The target is a bacterial DUF2750 domain-containing protein.

Target sequence: MTNRKKEINSILSLKIEEIYLLSIKRIAEYEEVWILDDDGILTYGDEEQIYFPIWPEKIFAELNAINEWEAAQPYSIPLEEFLLDFIPNLIENNYFLSVFPRENAENFIVHPKDFARDINEYIDEYFGESYELTYL

Starting nanobody, numbered sequentially along the chain: EVQLVESGGGLVKPGGSLRLSCAASGFAFSFYKMFWFRQAPGKEREFVSAINWWGSTDYADSVKGRFTISRDNAKNSLYLQMNSLRAEDTAVYYCVTPIVRRPRNDYYWGQGTLVTVSS

This is the structural model for those sequences.
């Protein structure tokens, strides 16, 4: 079993809080956010609450292209664009983020403002810079 | 609630031009692929053009080179510039979006705007 395959299996087995913290780290380090697209960015939920799924890496998004999402394709959004353009849209339209959804596991739901704050705090602590986010 | 409101239709002579607009509200417009469809009298609805959320465009062969789709995410608006219009372009034009949560096949449609190309 390759080191990459062992790492993927280990990550998929993380507890929900650990998966969120790893996602913050990987998104900040890779400077991109992965989504699934099929004639639009795929979301889930109902009329009362929409959840916007994101992943830190392409492979993890691909693992969720199953069932009614089988035809979906992974697409990356640069982190700066996500924080400056997408987060404000999510806030305005009352979406919550679903961070690293996994098959047969509880989803980590977070408000877009809290996610953006967590990313910015990580970037500031470990890279010495942060984004200027007017909505915080 | 999702709303798509088309405007800009009218009567135009062959070879003329029109610009259609679609005002969108009630959803995160910039996240979704937008479509123009049309329906001529007595015919099925047909694809005209699409623009995805990152700006890539697609066109039916019958309109390539004559029609240009565009979007303005700041204004939640979709546009169709129609040039070199022909009688066969006469149809009701619809703005369409797949705001899919489940099932994926549910599309939202506007009320349509009528384009008549006639001398």
């Amino acid at each position: 079993m390759t080191n990459r395959k062992k790492e993927i299996n280990s990550i998929l087995s993380l507890k929900i809080e650990e998966i969120y913290l790893l996602s913050i780290k990987r998104i900040a380090e890779y400077e991109e956010v992965w989504i699934l697209d099929d004639d639009g960015i795929l979301t889930y939920g109902d009329e009362e609450q929409i959840y916007f799924p994101i992943w830190p890496e392409k492979i993890f998004a691909e693992l969720n292209a199953i069932n009614e999402w089988e035809a979906a394709q992974p697409y990356s959004i640069p982190l700066e664009e996500f924080l400056l353009d997408f987060i404000p849209n999510l806030i305005e339209n009352n979406y919550f983020l679903s961070v690293f959804p996994r098959e047969n596991a509880e989803n980590f739901i977070v408000h877009p403002k809290d996610f953006a704050r967590d990313i910015n705090e990580y970037i500031d602590e470990y890279f010495g810079e942060s984004y200027e986010l007017t909505y915080l | 609630e999702v709303q798509l409101v088309e405007s800009g239709g009218g009567l135009v002579k062959p070879g003329g031009s029109l610009r259609l607009s679609c005002a969108a509200s009630g959803f995160a417009f910039s996240f979704y692929k937008m479509f123009w469809f049309r329906q001529a009298p007595g015919k099925e609805r047909e694809f005209v053009s699409a623009i995805n959320w990152w700006g890539s465009t697609d066109y039916a062969d019958s309109v390539k080179g004559r029609f240009t789709i565009s979007r303005d995410n700041a204004k939640n608006s979709l546009y169709l510039q129609m040039n070199s219009l022909r009688a066969e372009d006469t149809a009701v034009y619809y703005c369409v979006t797949p705001i899919v949560r489940r099932p994926r096949n549910d599309y939202y449609w506007g009320q349509g705007t009528l384009v008549t190309v006639s001398s």

All structures and binding outcomes described here are computed predictions, not measurements.

The first mutant, R101K in CDR3, is predicted to bind more weakly than the starting nanobody. Arg101 lies against the target's Asp46 and Ile50, whereas lysine finds no lasting partner. Positive charge alone is apparently not enough here, and the start remains the current lead.

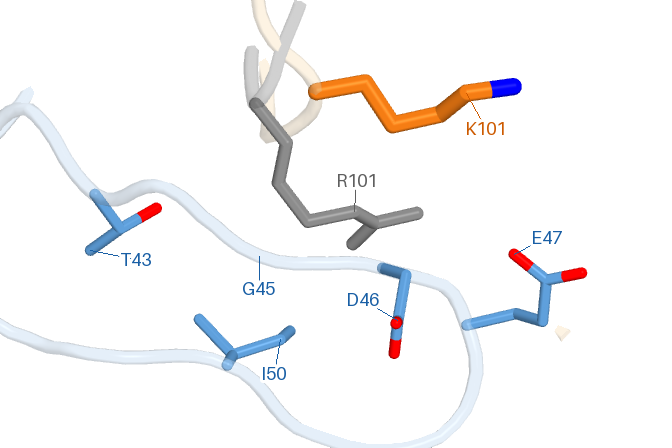
R101K beside target Asp46 and Ile50, with the old side chain in gray, the new one in orange and target residues in blue. Only one of the repeated predictions is pictured each time, with dashes for its possible hydrogen bonds; the text goes by what most predictions agree on, which may be fewer bonds.

With F35N in CDR1, predicted affinity falls. Phe35 only grazes the target's Asp39, yet the mutant cannot be placed reliably on the target. So slight a contact does not explain the loss; the ring may instead support the nanobody's own structure.

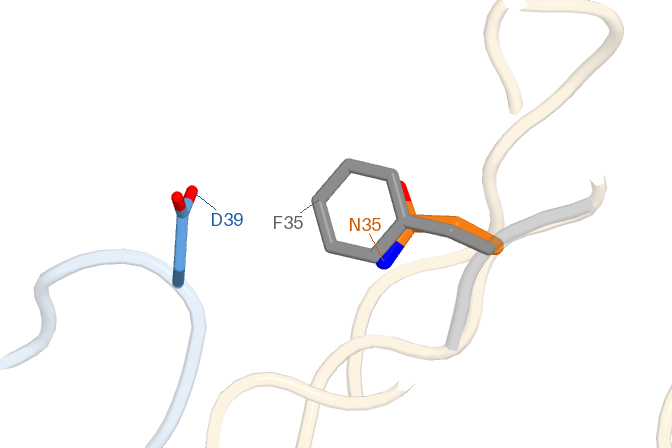
F35N shown with target Asp39.

K33Y, also in CDR1, is disfavored by the calculation. Lys33 forms a salt bridge with the target's Asp39, and with tyrosine the model settles on no dependable binding arrangement. Lost charge, added bulk or both could be responsible.

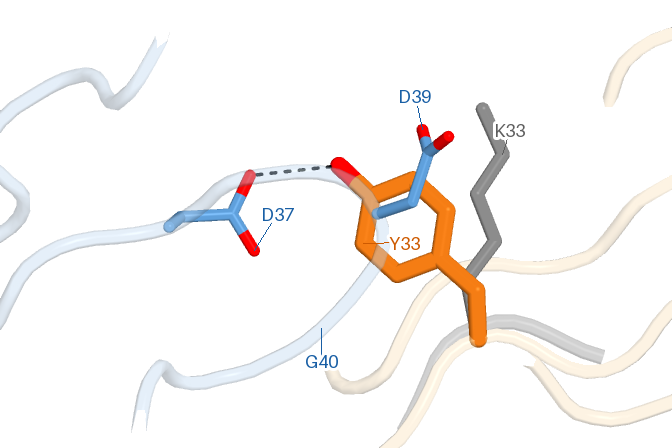
K33Y near target Asp37, Asp39 and Gly40.

The CDR1 swap S30K leaves predicted affinity essentially unchanged. Ser30 hydrogen-bonds to the target's Asn89, while lysine lies along Asp85, Phe86 and Asn89 on the same helix without forming a salt bridge. The new packing may just offset the lost bond, and the current lead keeps serine.

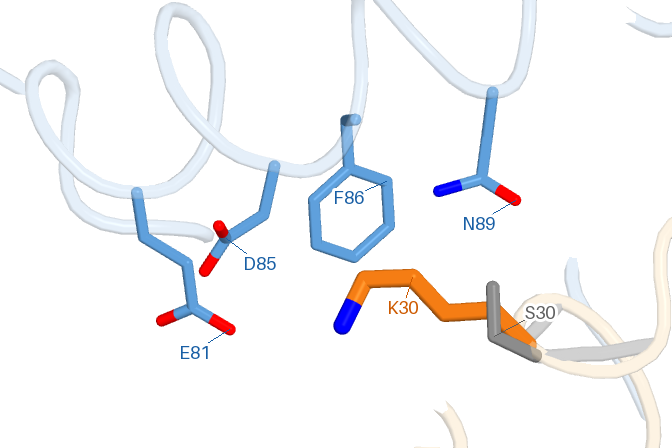
S30K with target Glu81, Asp85, Phe86 and Asn89.

S30E is predicted to bind more weakly. Where serine had a defined bond to the target's Asn89, the glutamate mutant has no trustworthy placement. Repulsion from the target's nearby Glu81 and Asp85 is a plausible cause.

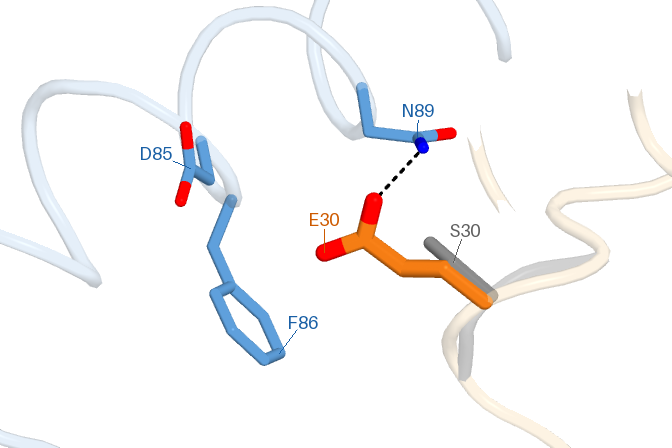
S30E beside target Asp85, Phe86 and Asn89.

Predicted affinity rises with R101I. Isoleucine keeps arginine's contact with the target's Ile50 and exchanges Asp46 for Tyr44. These strand residues offer aliphatic and aromatic surface, which probably suits a compact hydrophobic side chain better than flexible, charged arginine or lysine. This mutant becomes the current lead.

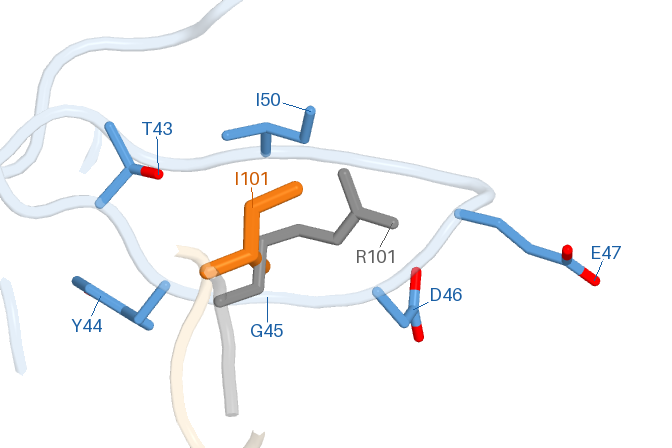
R101I among target Tyr44, Gly45, Asp46 and Ile50.

S30R is favored by the calculation and is carried forward. In place of serine's hydrogen bond, arginine rests against the target's Asp85, Phe86 and Asn89 and forms salt bridges with Glu81 and Asp85. Lysine covered the same surface without those bridges, which suggests that the reach and breadth of the guanidinium group make the difference.

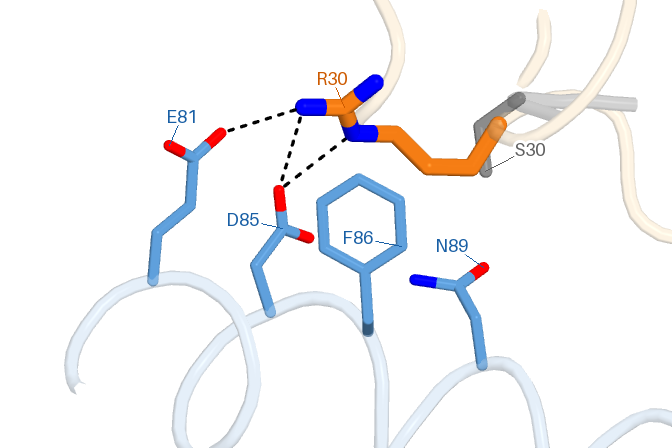
S30R with target Glu81, Asp85, Phe86 and Asn89.

R30I lowers predicted affinity relative to the current lead. Isoleucine still touches the target's Phe86 and Asn89 but cannot pair with its acids, the likely reason for the drop. Elsewhere, binder Lys33 loses a backbone hydrogen bond to target Asp39, and binder Arg102 picks up target Leu42. Arg30 stays.

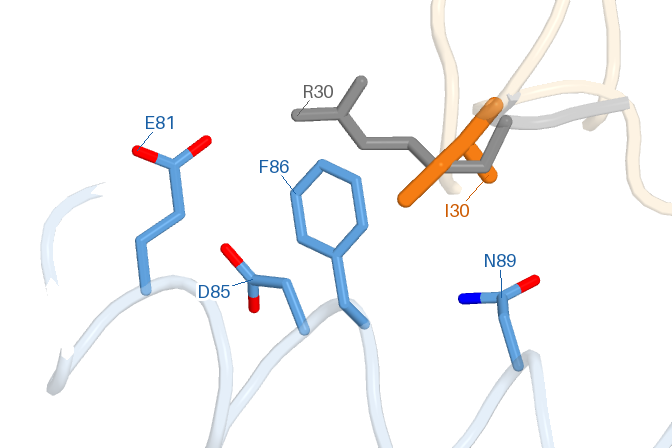
R30I beside target Glu81, Asp85, Phe86 and Asn89.

The double mutant F27V/W54L is predicted to bind more weakly. Position 27 in CDR1 only brushes the target's Asn93 with either side chain. In CDR2, Trp54 contacts the target's Asp37 and Tyr75, and leucine retains only Tyr75. Binder Trp53 gains packing against target Asp37 but leaves Ile77, and binder Lys33 loses its backbone bond to target Asp39. Neither swap can be blamed alone, and neither is kept.

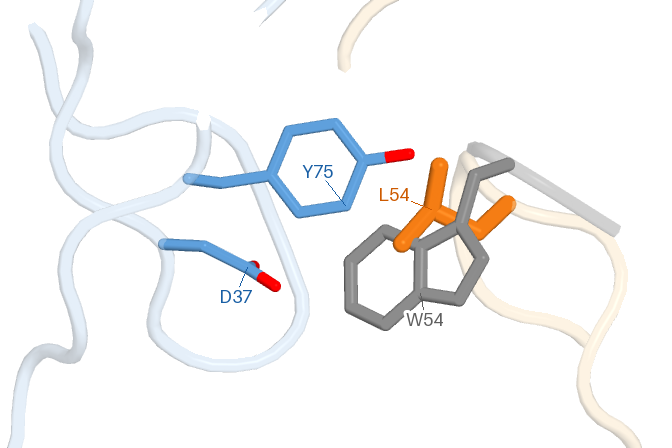
W54L with target Asp37 and Tyr75.

K33S/V100F makes no appreciable difference to predicted affinity, so the current lead stands. Ser33 gives up the salt bridge to the target's Asp39 but keeps the backbone pairing and adds a hydrogen bond to that residue's main chain. In CDR3, Val100 contacts target Leu42 and bonds through its backbone to Thr43, while phenylalanine merely skims Asp38 and Thr43. The charge at binder position 33 therefore looks replaceable, although the swaps could be masking each other.

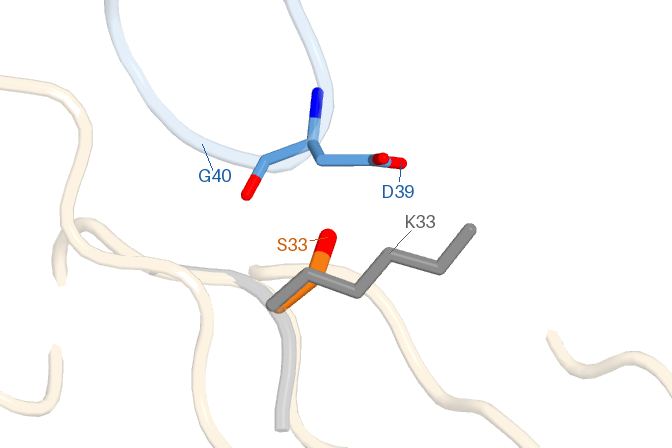
K33S beside target Asp39 and Gly40.

Predicted affinity falls sharply with F31W/W54V. Phe31 of CDR1 sits in a largely hydrophobic pocket formed by the target's Ile41, Phe52, Phe86, Asn89, Leu90 and Tyr95. Tryptophan meets the same residues and keeps the backbone bond to Ile41, but binder Arg30 loses its bridge to target Asp85. Val54 holds target Tyr75 and lets go of Asp37, against which binder Trp53 now rests. The larger ring at 31 may displace CDR1, though this mutant cannot separate the swaps. Both are dropped.

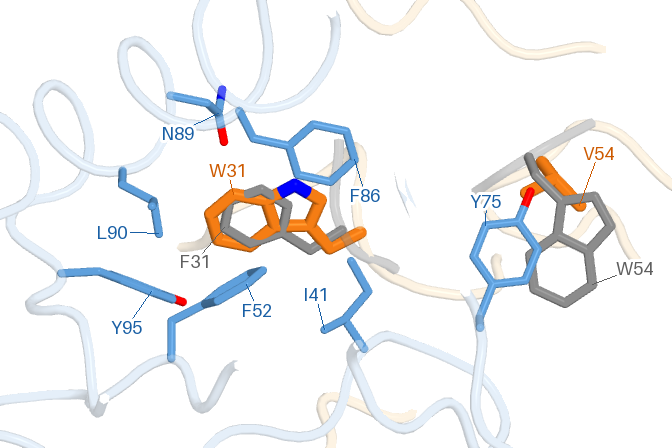
F31W/W54V with target Ile41, Phe52, Tyr75, Phe86, Leu90 and Tyr95.

V100S/R102Y is predicted to bind more tightly and becomes the current lead. Ser100 keeps the backbone bond to the target's Thr43 while giving up Leu42. Like arginine, Tyr102 lies against the target's Tyr44, Glu68 and Trp69, but it extends the backbone pairing from Thr43 to Gly45 as well. Binder Lys33 loses its backbone bond to target Asp39. Better pairing along the strand and a ring among aromatic neighbors could explain the gain, but neither swap is tested alone.

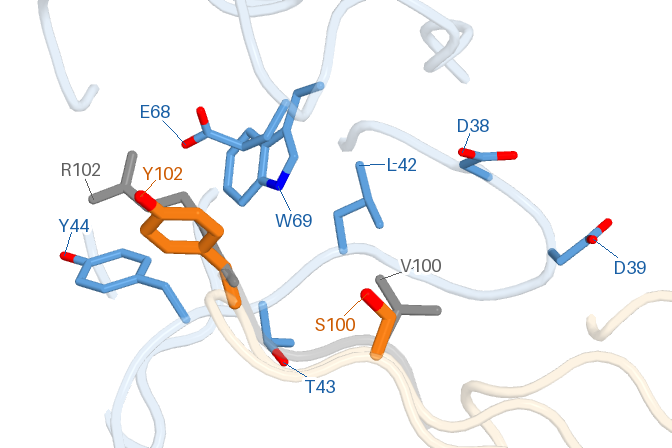
V100S/R102Y along target Leu42, Thr43, Tyr44, Glu68 and Trp69.

The calculation favors W54N, which joins the current lead. Tryptophan's packing against the target's Asp37 and Tyr75 shrinks to a glancing contact with Tyr75, while binder Asn52 gains a hydrogen bond to target Asp37. The benefit seems indirect: a small polar residue may let CDR2 settle closer to the acid. No such bond is gained in the mutants carrying leucine or valine here.

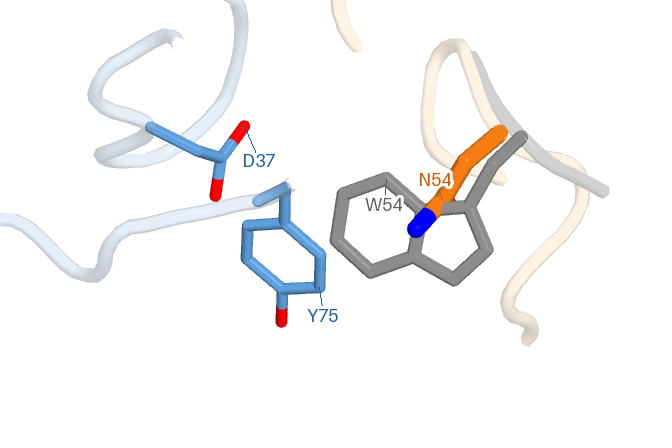
W54N near target Asp37 and Tyr75.

With the reversion R30S, predicted affinity falls. Serine recovers its hydrogen bond to the target's Asn89 but forfeits the bridges to Glu81 and Asp85 and the packing along the helix. New hydrogen bonds from binder Asn52 to the backbone of target Gly40, and from binder Tyr102 to target Glu68, apparently do not compensate. Arg30 is retained.

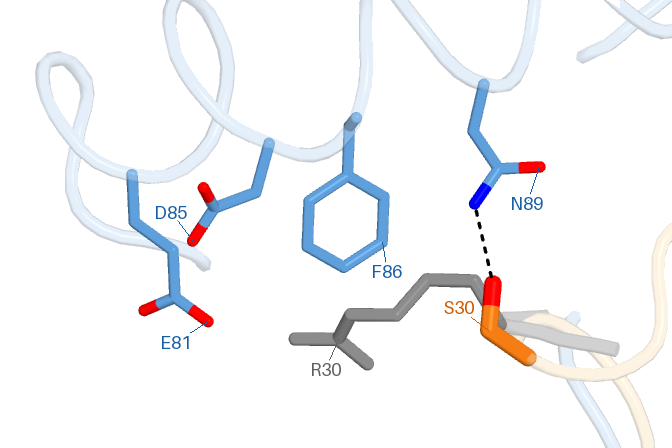
R30S with target Glu81, Asp85, Phe86 and Asn89.

Y102G is disfavored by the calculation. Glycine preserves the backbone bond to the target's Thr43 but loses the one to Gly45, along with the contacts to Tyr44, Glu68 and Trp69. Binder Ile101 also comes away from target Tyr44. Tyrosine, which stays, probably both supplies surface and steadies this stretch of CDR3.

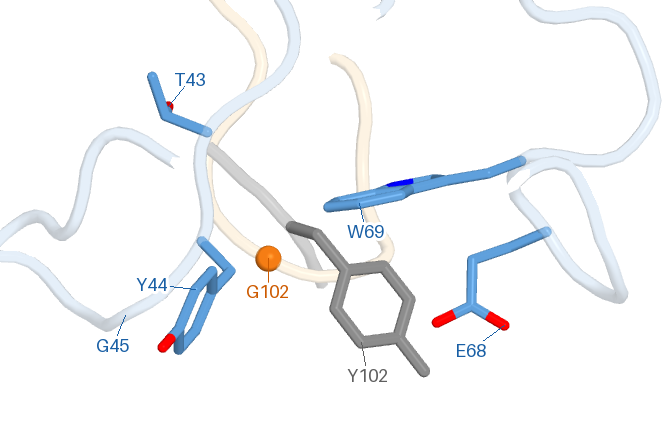
Y102G beside target Thr43, Tyr44, Gly45, Glu68 and Trp69.

F31H is predicted to bind far more weakly. Histidine keeps the backbone bond to the target's Ile41 and the contacts with Phe52, Phe86, Leu90 and Tyr95, but it no longer presses against Ile41, and its packing with Asn89 becomes a hydrogen bond. In CDR3, Ser100 gains backbone pairing with target Thr43, and Tyr102 trades target Tyr44 for Leu42. Burying a polar ring in a hydrophobic pocket likely costs more than the new bonds return.

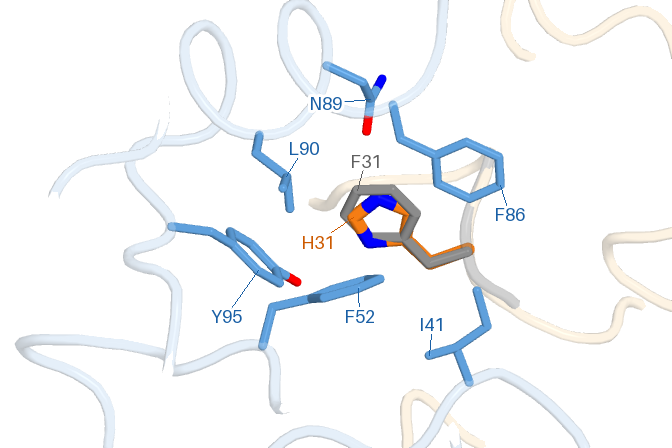
F31H among target Ile41, Phe52, Phe86, Asn89, Leu90 and Tyr95.

The best design of the series carries S30R/W54N/V100S/R101I/R102Y. It is predicted to bind far more tightly than the start, and its interface is modelled with confidence.

Final sequence: EVQLVESGGGLVKPGGSLRLSCAASGFAFRFYKMFWFRQAPGKEREFVSAINWNGSTDYADSVKGRFTISRDNAKNSLYLQMNSLRAEDTAVYYCVTPISIYPRNDYYWGQGTLVTVSS

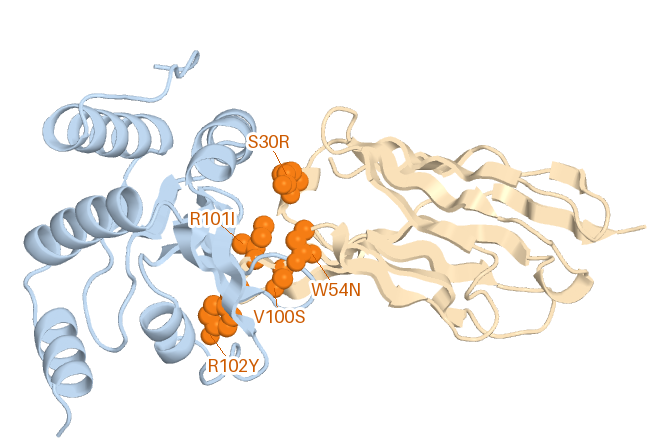
The final complex, with the target in pale blue, the binder in pale orange and side chains that differ from the start as orange spheres.

Against this target, the predictions favor an aromatic core with well-placed charges around it. Binder Phe31 fills the pocket lined by the target's Ile41, Phe52, Phe86, Leu90 and Tyr95. Binder Trp53, never varied, covers the adjoining target surface at Ile35, Tyr75 and Ile77. Position 30 does best with arginine, which reaches the target's Glu81 and Asp85, and position 54 with small, polar asparagine. Lys33 pairs with target Asp39, though serine may be tolerated there.

In CDR3, the calculation favors backbone hydrogen bonds along the target strand from Thr43 to Gly45, with hydrophobic Ile101 against target Tyr44 and Ile50, and aromatic Tyr102 against target Tyr44, Glu68 and Trp69. Binder Ser100 contributes through its backbone, and Arg104 adds a salt bridge to target Glu47.

The predictions argue against histidine at binder position 31, and possibly tryptophan too. They also disfavor glutamate or isoleucine at 30, tyrosine at 33, a long basic side chain at 101 and glycine at 102. Phe35 is best left in place: it hardly meets the target, yet replacing it with asparagine lowers predicted affinity.